The target is an ankyrin repeat domain-containing protein from Actinomycetes. Its binding site runs across several helices and is strongly acidic, with small hydrophobic patches set among glutamates and aspartates.

Target sequence: MTDSDLSVLRERADKGDKDAVGELIELAAELGDMDELRCLSDGGNVTATDLLIEMAGERGDLGELRRLSDAGNVTATDQLIELATEYGDLGELRRLADKGNATAAEQLAELTAE

The starting design is an 87-residue minibinder: SKYPSLREIKEKAYELAFKYKGELTVVEYYKLKKFARKGVMDFWLAGKLKPSEEEVEKFLKELEKDFKKKVKELKKERKKKKKKKKQ

Predicted structure:
Amino acid sequence: MTDSDLSVLRERADKGDKDAVGELIELAAELGDMDELRCLSDGGNVTATDLLIEMAGERGDLGELRRLSDAGNVTATDQLIELATEYGDLGELRRLADKGNATAAEQLAELTAE
Amino acid sequence: SKYPSLREIKEKAYELAFKYKGELTVVEYYKLKKFARKGVMDFWLAGKLKPSEEEVEKFLKELEKDFKKKVKELKKERKKKKKKKKQ
Repeated sequence: MTDSDLSVLRERADKGDKDAVGELIELAAELGDMDELRCLSDGGNVTATDLLIEMAGERGDLGELRRLSDAGNVTATDQLIELATEYGDLGELRRLADKGNATAAEQLAELTAE
Repeated sequence: SKYPSLREIKEKAYELAFKYKGELTVVEYYKLKKFARKGVMDFWLAGKLKPSEEEVEKFLKELEKDFKKKVKELKKERKKKKKKKKQ
């Protein structure tokens, strides 16, 4: 059923069917299948990467966001800063600021002002 | 109190985006949410991390206008993909 649908779409996508890639992304997003989105993201799919970032943020999965941020993804870095600000996670903001992120440094300074 | 939090602003922006969920595919809805989140973060930074309630209300009204435009763009892209299928 669901596994069968993903398997068929994955097979078509592997053969270069761009409609199947789009359908696979839609189904993976609907099911919340982070593993499928990650696989597509690792293969360079920009839409899958953006979805992975948004879904990780909704789930509070800082590990996933941190992984993508460390690999250079600006969108993941921005979301990581947003979540760290929301949670008051000064350690995460300091880590990003130490790496040269001006936005994280600005957020850190504001949250620690007395 | 006087300064709405980033989380509060983001939650309100997502509530506005949710109104369009039924008109969009799952992928398009996430694209709208990403658009909303970027708009919120840009607004938050422009307000020097302390936007007033009045500034937030104005921002949210403008954001909703931008959502209508963005939703039309997403639907146009959907129609183009259907026409382009294998020409």

Every structure and binding outcome here is a computer prediction, with nothing measured in the lab.

The binder's second helix supplies most of the interface. Its V26 and V27 sit against target E26, its Y30 lies on target L51 and M55, and its K33, K34 and R37 form salt bridges. From the first helix, L6, R7 and K10 gather around target E86. Each step makes one or more swaps in the best design so far, and they carry forward only if the result ranks better.

The first step, T25L/V26T, ranks better. At the start of the binder's second helix, T26 keeps valine's backbone hydrogen bond to target E26 and its packing against A29 and E30, and adds another hydrogen bond to that glutamate. In the preceding loop, L25 gives up threonine's bond to the same residue. A hydroxyl on a valine-shaped side chain plausibly suits this acidic spot, though either swap could be responsible. Both are kept.

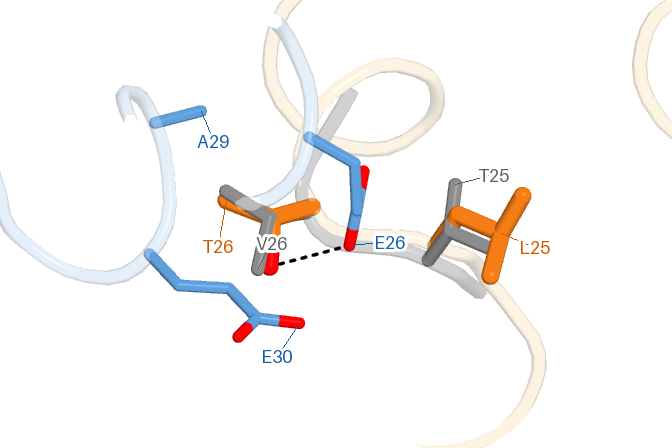
V26T and T25L beside target E26, A29 and E30, with old side chains gray, new ones orange and target residues blue. Here and below, any dashes link polar atoms that lie close in one sampled model; the text follows the consensus of the predictions, so the two can differ.

With L25Y, the modelled interface deteriorates sharply. Tyrosine only grazes target E26, as leucine does, yet the pose shifts and binder L6 leaves target E82. The local contacts do not explain the drop.

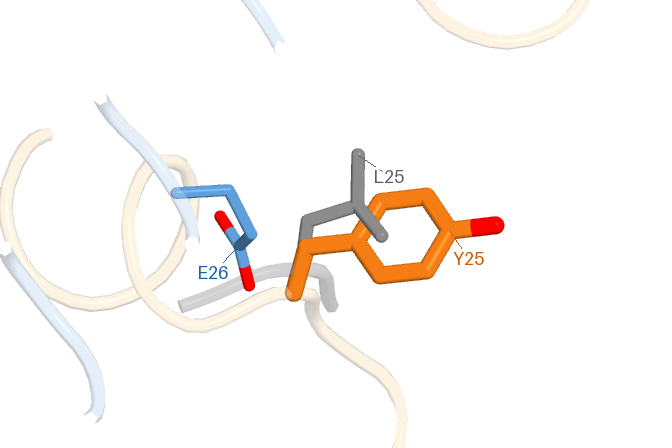
L25Y next to target E26.

M41W outperforms the best design so far in silico and is kept. Methionine, on the second helix, hardly reaches target E82, whereas tryptophan rests against I81, E82, T103 and Q107. Its broad ring probably covers enough new surface to outweigh the contacts that binder L6 and K10 lose with target E82.

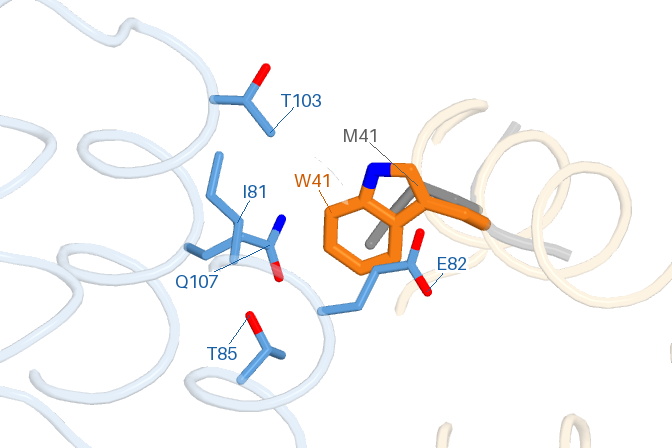
M41W among target I81, E82, T85, T103 and Q107.

K33S/R37T/W41S ranks far worse. The three small side chains on the second helix all find hydrogen bonds, but salt bridges to target E58, E54 and E82 disappear along with the tryptophan's packing. Hydroxyls seem a poor substitute for that combination of charge and bulk.

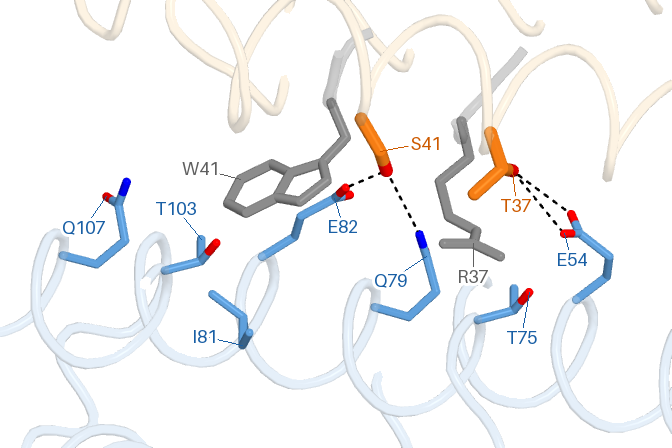
W41S and R37T near target E54, Q79, I81 and E82.

K10E/K31E/W41Y underperforms badly in silico, and the binder cannot be placed reliably. Beforehand, its K10 pairs with target E86 and its K31 just brushes target T47. Turning two lysines into glutamates may cause repulsion from the acidic site, but that cannot be separated from shrinking the ring at position 41.

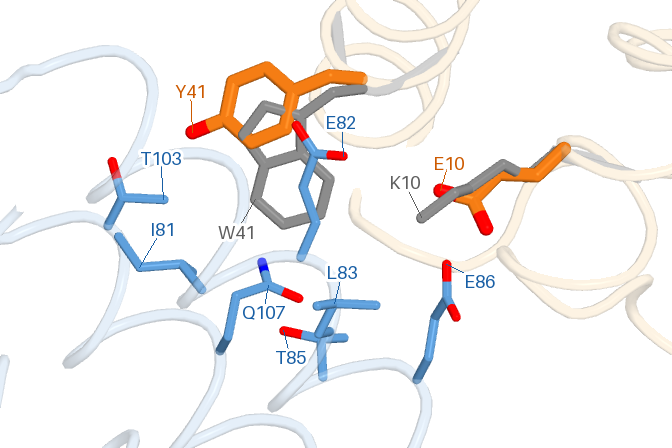
W41Y and K10E laid onto the earlier design's pose, near target I81, E82, E86 and Q107.

The next step, L6F/K10E, ranks worse. The binder adopts a different pose, in which these first-helix positions leave target T85 and E86. Binder F6 settles on target L51 and E54, while binder E10 sits close to the like charge of E54. The lost salt bridge and the larger hydrophobic group could both encourage the move.

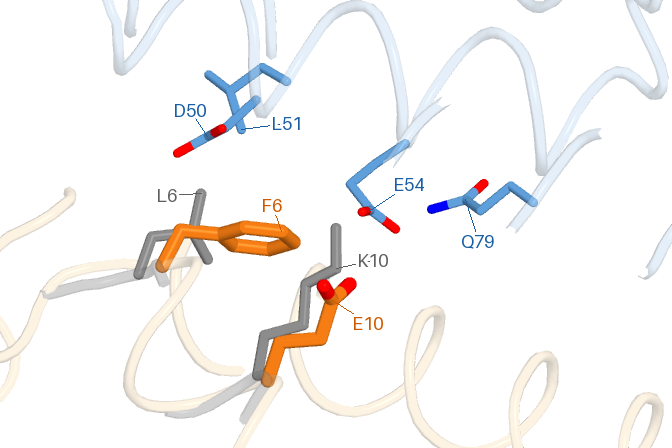
L6F and K10E near target D50, L51, E54 and Q79, with the old binder laid onto the new pose.

The modelled interface deteriorates greatly with K34R/W44L/L49N. Binder R34 keeps the salt bridge to target D50 and adds a hydrogen bond to T75, while loop residue N49 trades packing on target E110 for a bond to Q107. However, L44 loses tryptophan's bond to target Q107 and finds no stable partner, and binder L45 comes off target T103. Loosening this end of the second helix is one likely cost.

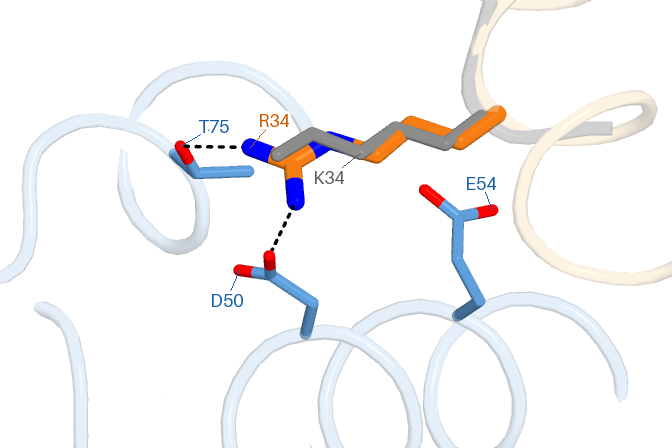
K34R with target D50, E54 and T75.

W41K/K85H ranks much worse. Lysine at 41 forms a salt bridge with target D78 but abandons the patch that tryptophan covers. On the third helix, H85 replaces a salt bridge to target D19 with a hydrogen bond. Even on an acidic surface, a new charge pair apparently does not make up for these losses.

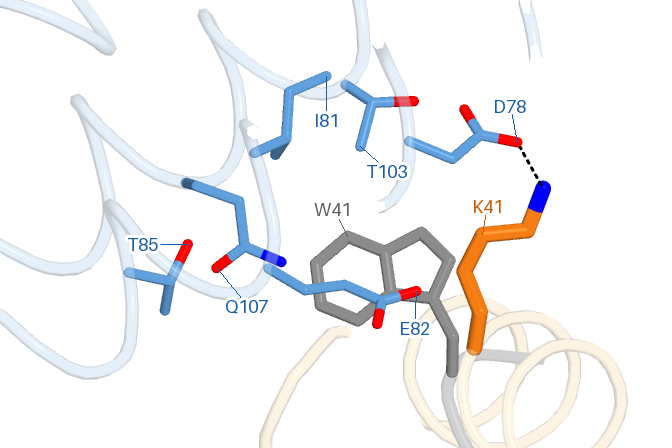
W41K among target D78, I81, E82 and Q107.

Y30D/K31Q underperforms by a wide margin in silico and yields no trustworthy pose. Binder Y30 had covered target L51 and M55 and hydrogen-bonded to E58, while binder K31 made little contact. Aspartate removes the ring and brings negative charge toward a glutamate, making it the likelier culprit, though it is not tested alone.

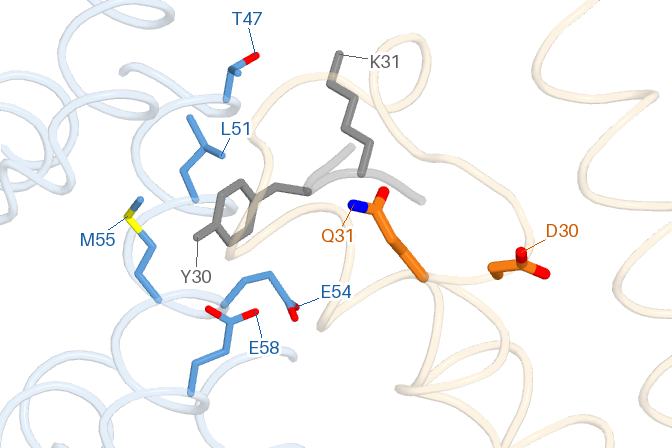
Y30D and K31Q laid onto the earlier design's pose, near target T47, L51, M55 and E58.

L6R/K85L ranks about the same. Arginine at 6 gains salt bridges to target E82 and E86, while leucine at 85 loses the one to target D19. Binder Y30 also lets go of target E58, and binder W41 of I81. The gains and losses may simply cancel.

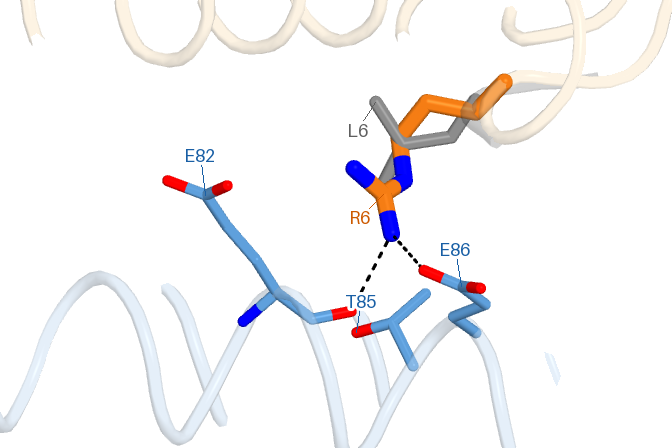
L6R beside target E82, T85 and E86.

The modelled interface holds steady with T26S/K34M. Serine retains a hydroxyl and reproduces threonine's bonds to target E26. Methionine lies against target D50 and E54 without lysine's salt bridge, suggesting that this charge pair is dispensable.

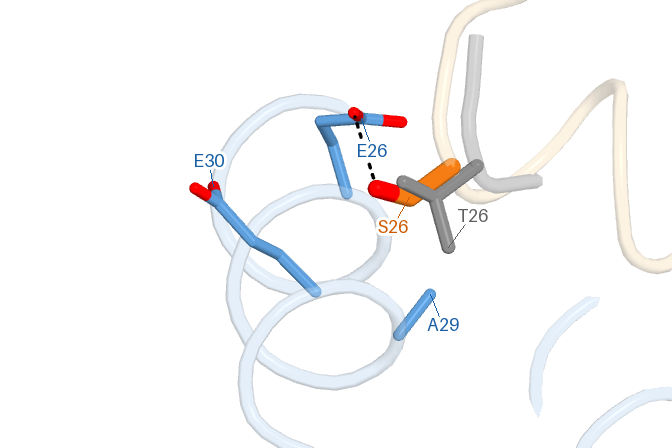
T26S with target E26, A29 and E30.

L25H leaves the ranking essentially unchanged. Like leucine, histidine only skims target E26, so there is little direct contact to gain or lose.

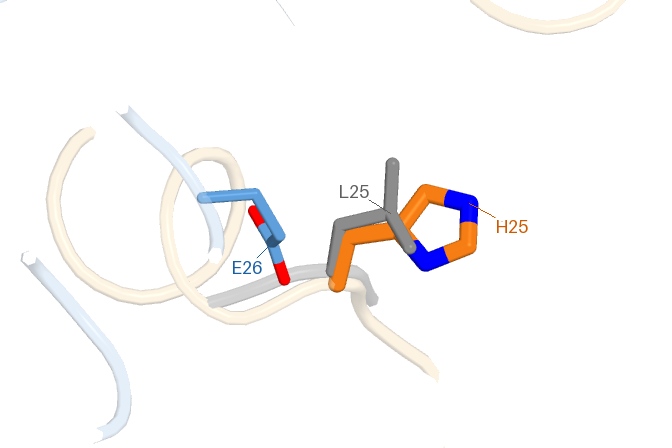
L25H next to target E26.

K34A performs on a par with the best design so far in silico. Alanine still touches target E54 but cannot pair with D50. As a lone swap, it gives cleaner evidence that this salt bridge adds little to predicted binding.

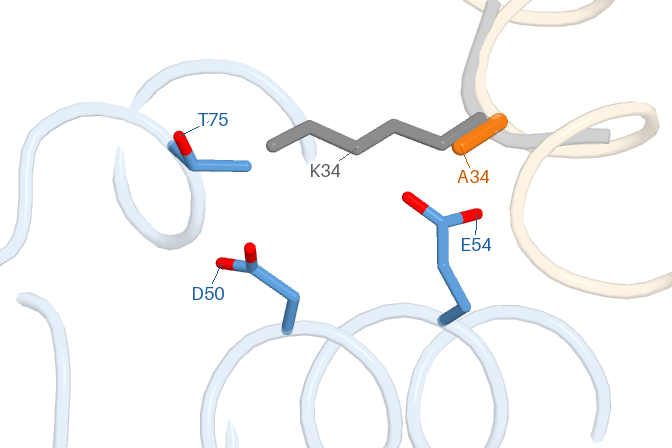
K34A near target D50, E54 and T75.

K10R/V27E ranks far worse. Arginine preserves the salt bridge to target E86. Glutamate at 27, however, loses valine's packing on target I25 and puts a negative charge beside E26, and binder W44 and L45 lose their contacts further along the helix. The glutamate is the more probable cause, since it trades a hydrophobic contact for repulsion.

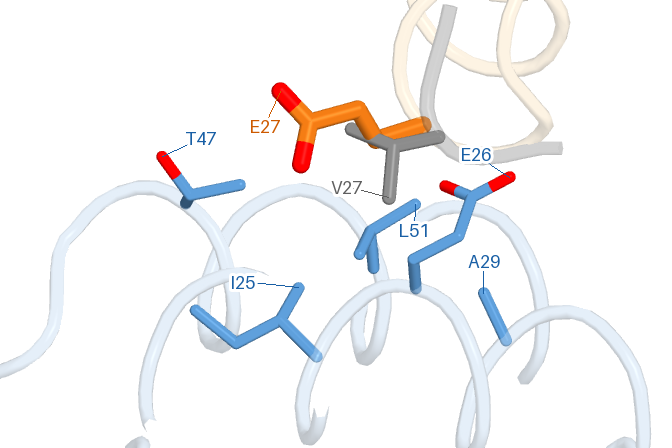
V27E among target I25, E26, A29, T47 and L51.

With L49V/F67L/K81E, the modelled interface improves, and all three swaps carry forward. The shorter V49 in the binder's loop gives up contact with target E110, and positions 67 and 81 on its third helix have no lasting target contact before or after. The contacts do not account for the gain, which might come from the binder's own fold.

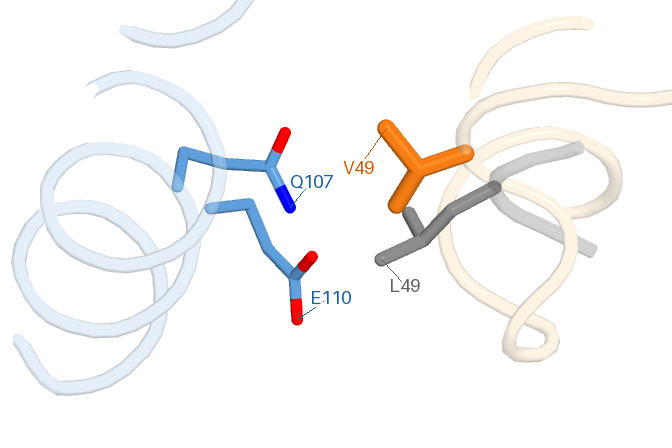
L49V near target Q107 and E110.

K33R ranks level with this new best design so far. Arginine keeps the salt bridge to target E58 and adds packing against it, so either positive side chain appears to serve.

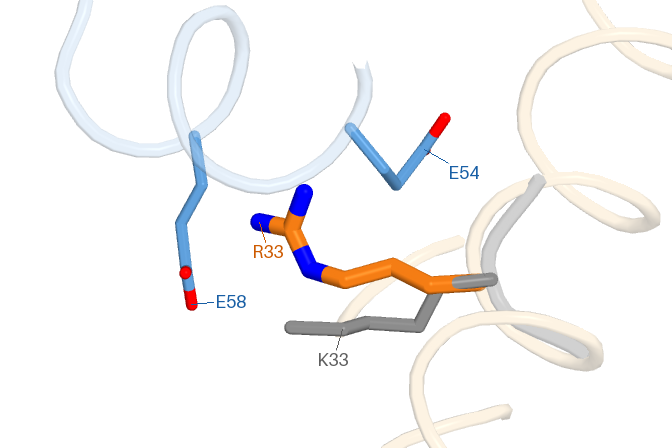
K33R beside target E54 and E58.

A13G/K33R/G47L underperforms severely in silico, with no dependable pose. Neither binder A13 nor G47 had a stable target contact, and K33R alone is neutral, which points toward a folding problem. Glycine can destabilize a helix, and replacing a loop glycine can strain a turn.

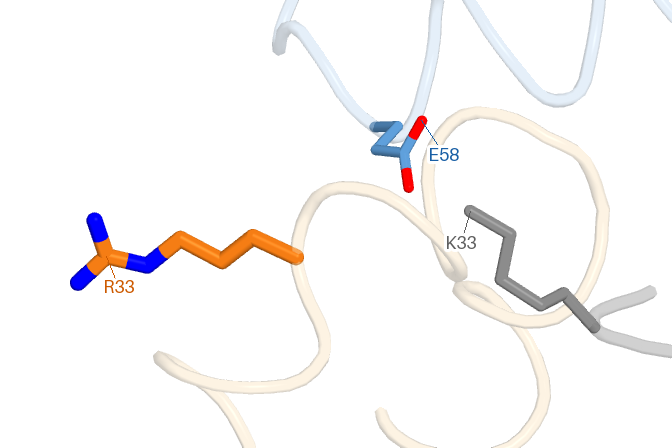
K33R laid onto the earlier design's pose, beside target E58.

The modelled interface deteriorates steeply with T26I/W41Q/V49L. Isoleucine keeps the backbone bond to target E26 but has no hydroxyl for the second bond, and binder V27 loses contacts too. Glutamine leaves the tryptophan's patch to bond with the backbone of target D78. Leucine at 49 reaches target E110 and L111, apparently too little to offset losses at two points on the helix.

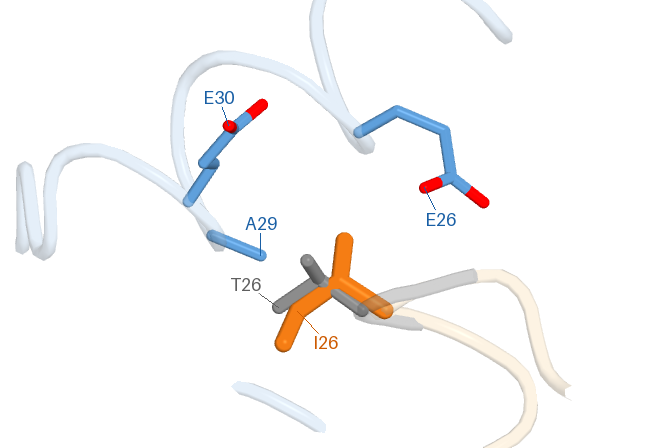
T26I with target E26, A29 and E30.

L25R ranks about the same. Arginine rests against target E26, as leucine now does, and forms no salt bridge despite its charge.

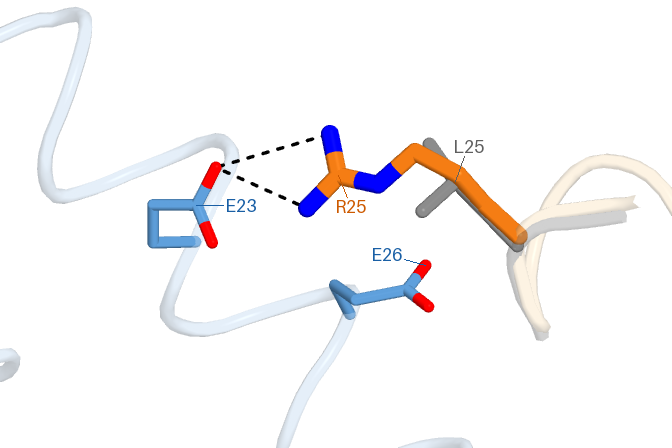
L25R near target E23 and E26.

The overall best design carries T25L/V26T/M41W/L49V/F67L/K81E. It ranks far better than the start, and its interface is predicted with confidence.

Final sequence: SKYPSLREIKEKAYELAFKYKGELLTVEYYKLKKFARKGVWDFWLAGKVKPSEEEVEKFLKELEKDLKKKVKELKKERKKEKKKKKQ

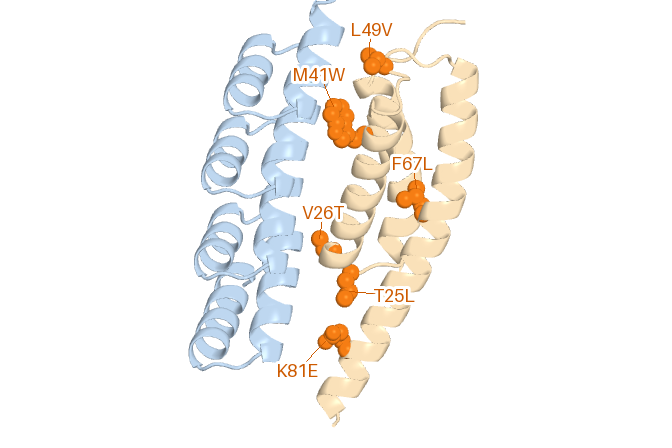
The whole final complex, with the target pale blue, the binder pale orange and side chains that differ from the start as orange spheres.

The predictions favor a binder whose second helix combines aromatic packing with positive charge. Tryptophan at 41, over target I81, E82, T85 and Q107, is the one gain traced to a single swap. Binder Y30 covers target L51 and M55, while W44 and L45 reach target Q107 and T103. At the start of the helix, a small hydroxyl side chain at 26 and valine at 27 suit the surface around target I25 and E26.

The favored charges are lysine or arginine at 33 for target E58, arginine at 37 for target E54 and E82, and lysine at 10 for target E86, although these are only ever removed alongside other swaps. Binder position 34 manages without a charge, and position 25 accepts leucine, histidine or arginine but fares poorly with tyrosine. On the evidence of combined swaps, the predictions argue against acidic residues at binder positions 10, 27, 30 and 31, against replacing W41 or W44, and against disturbing A13 and G47, which may support the fold.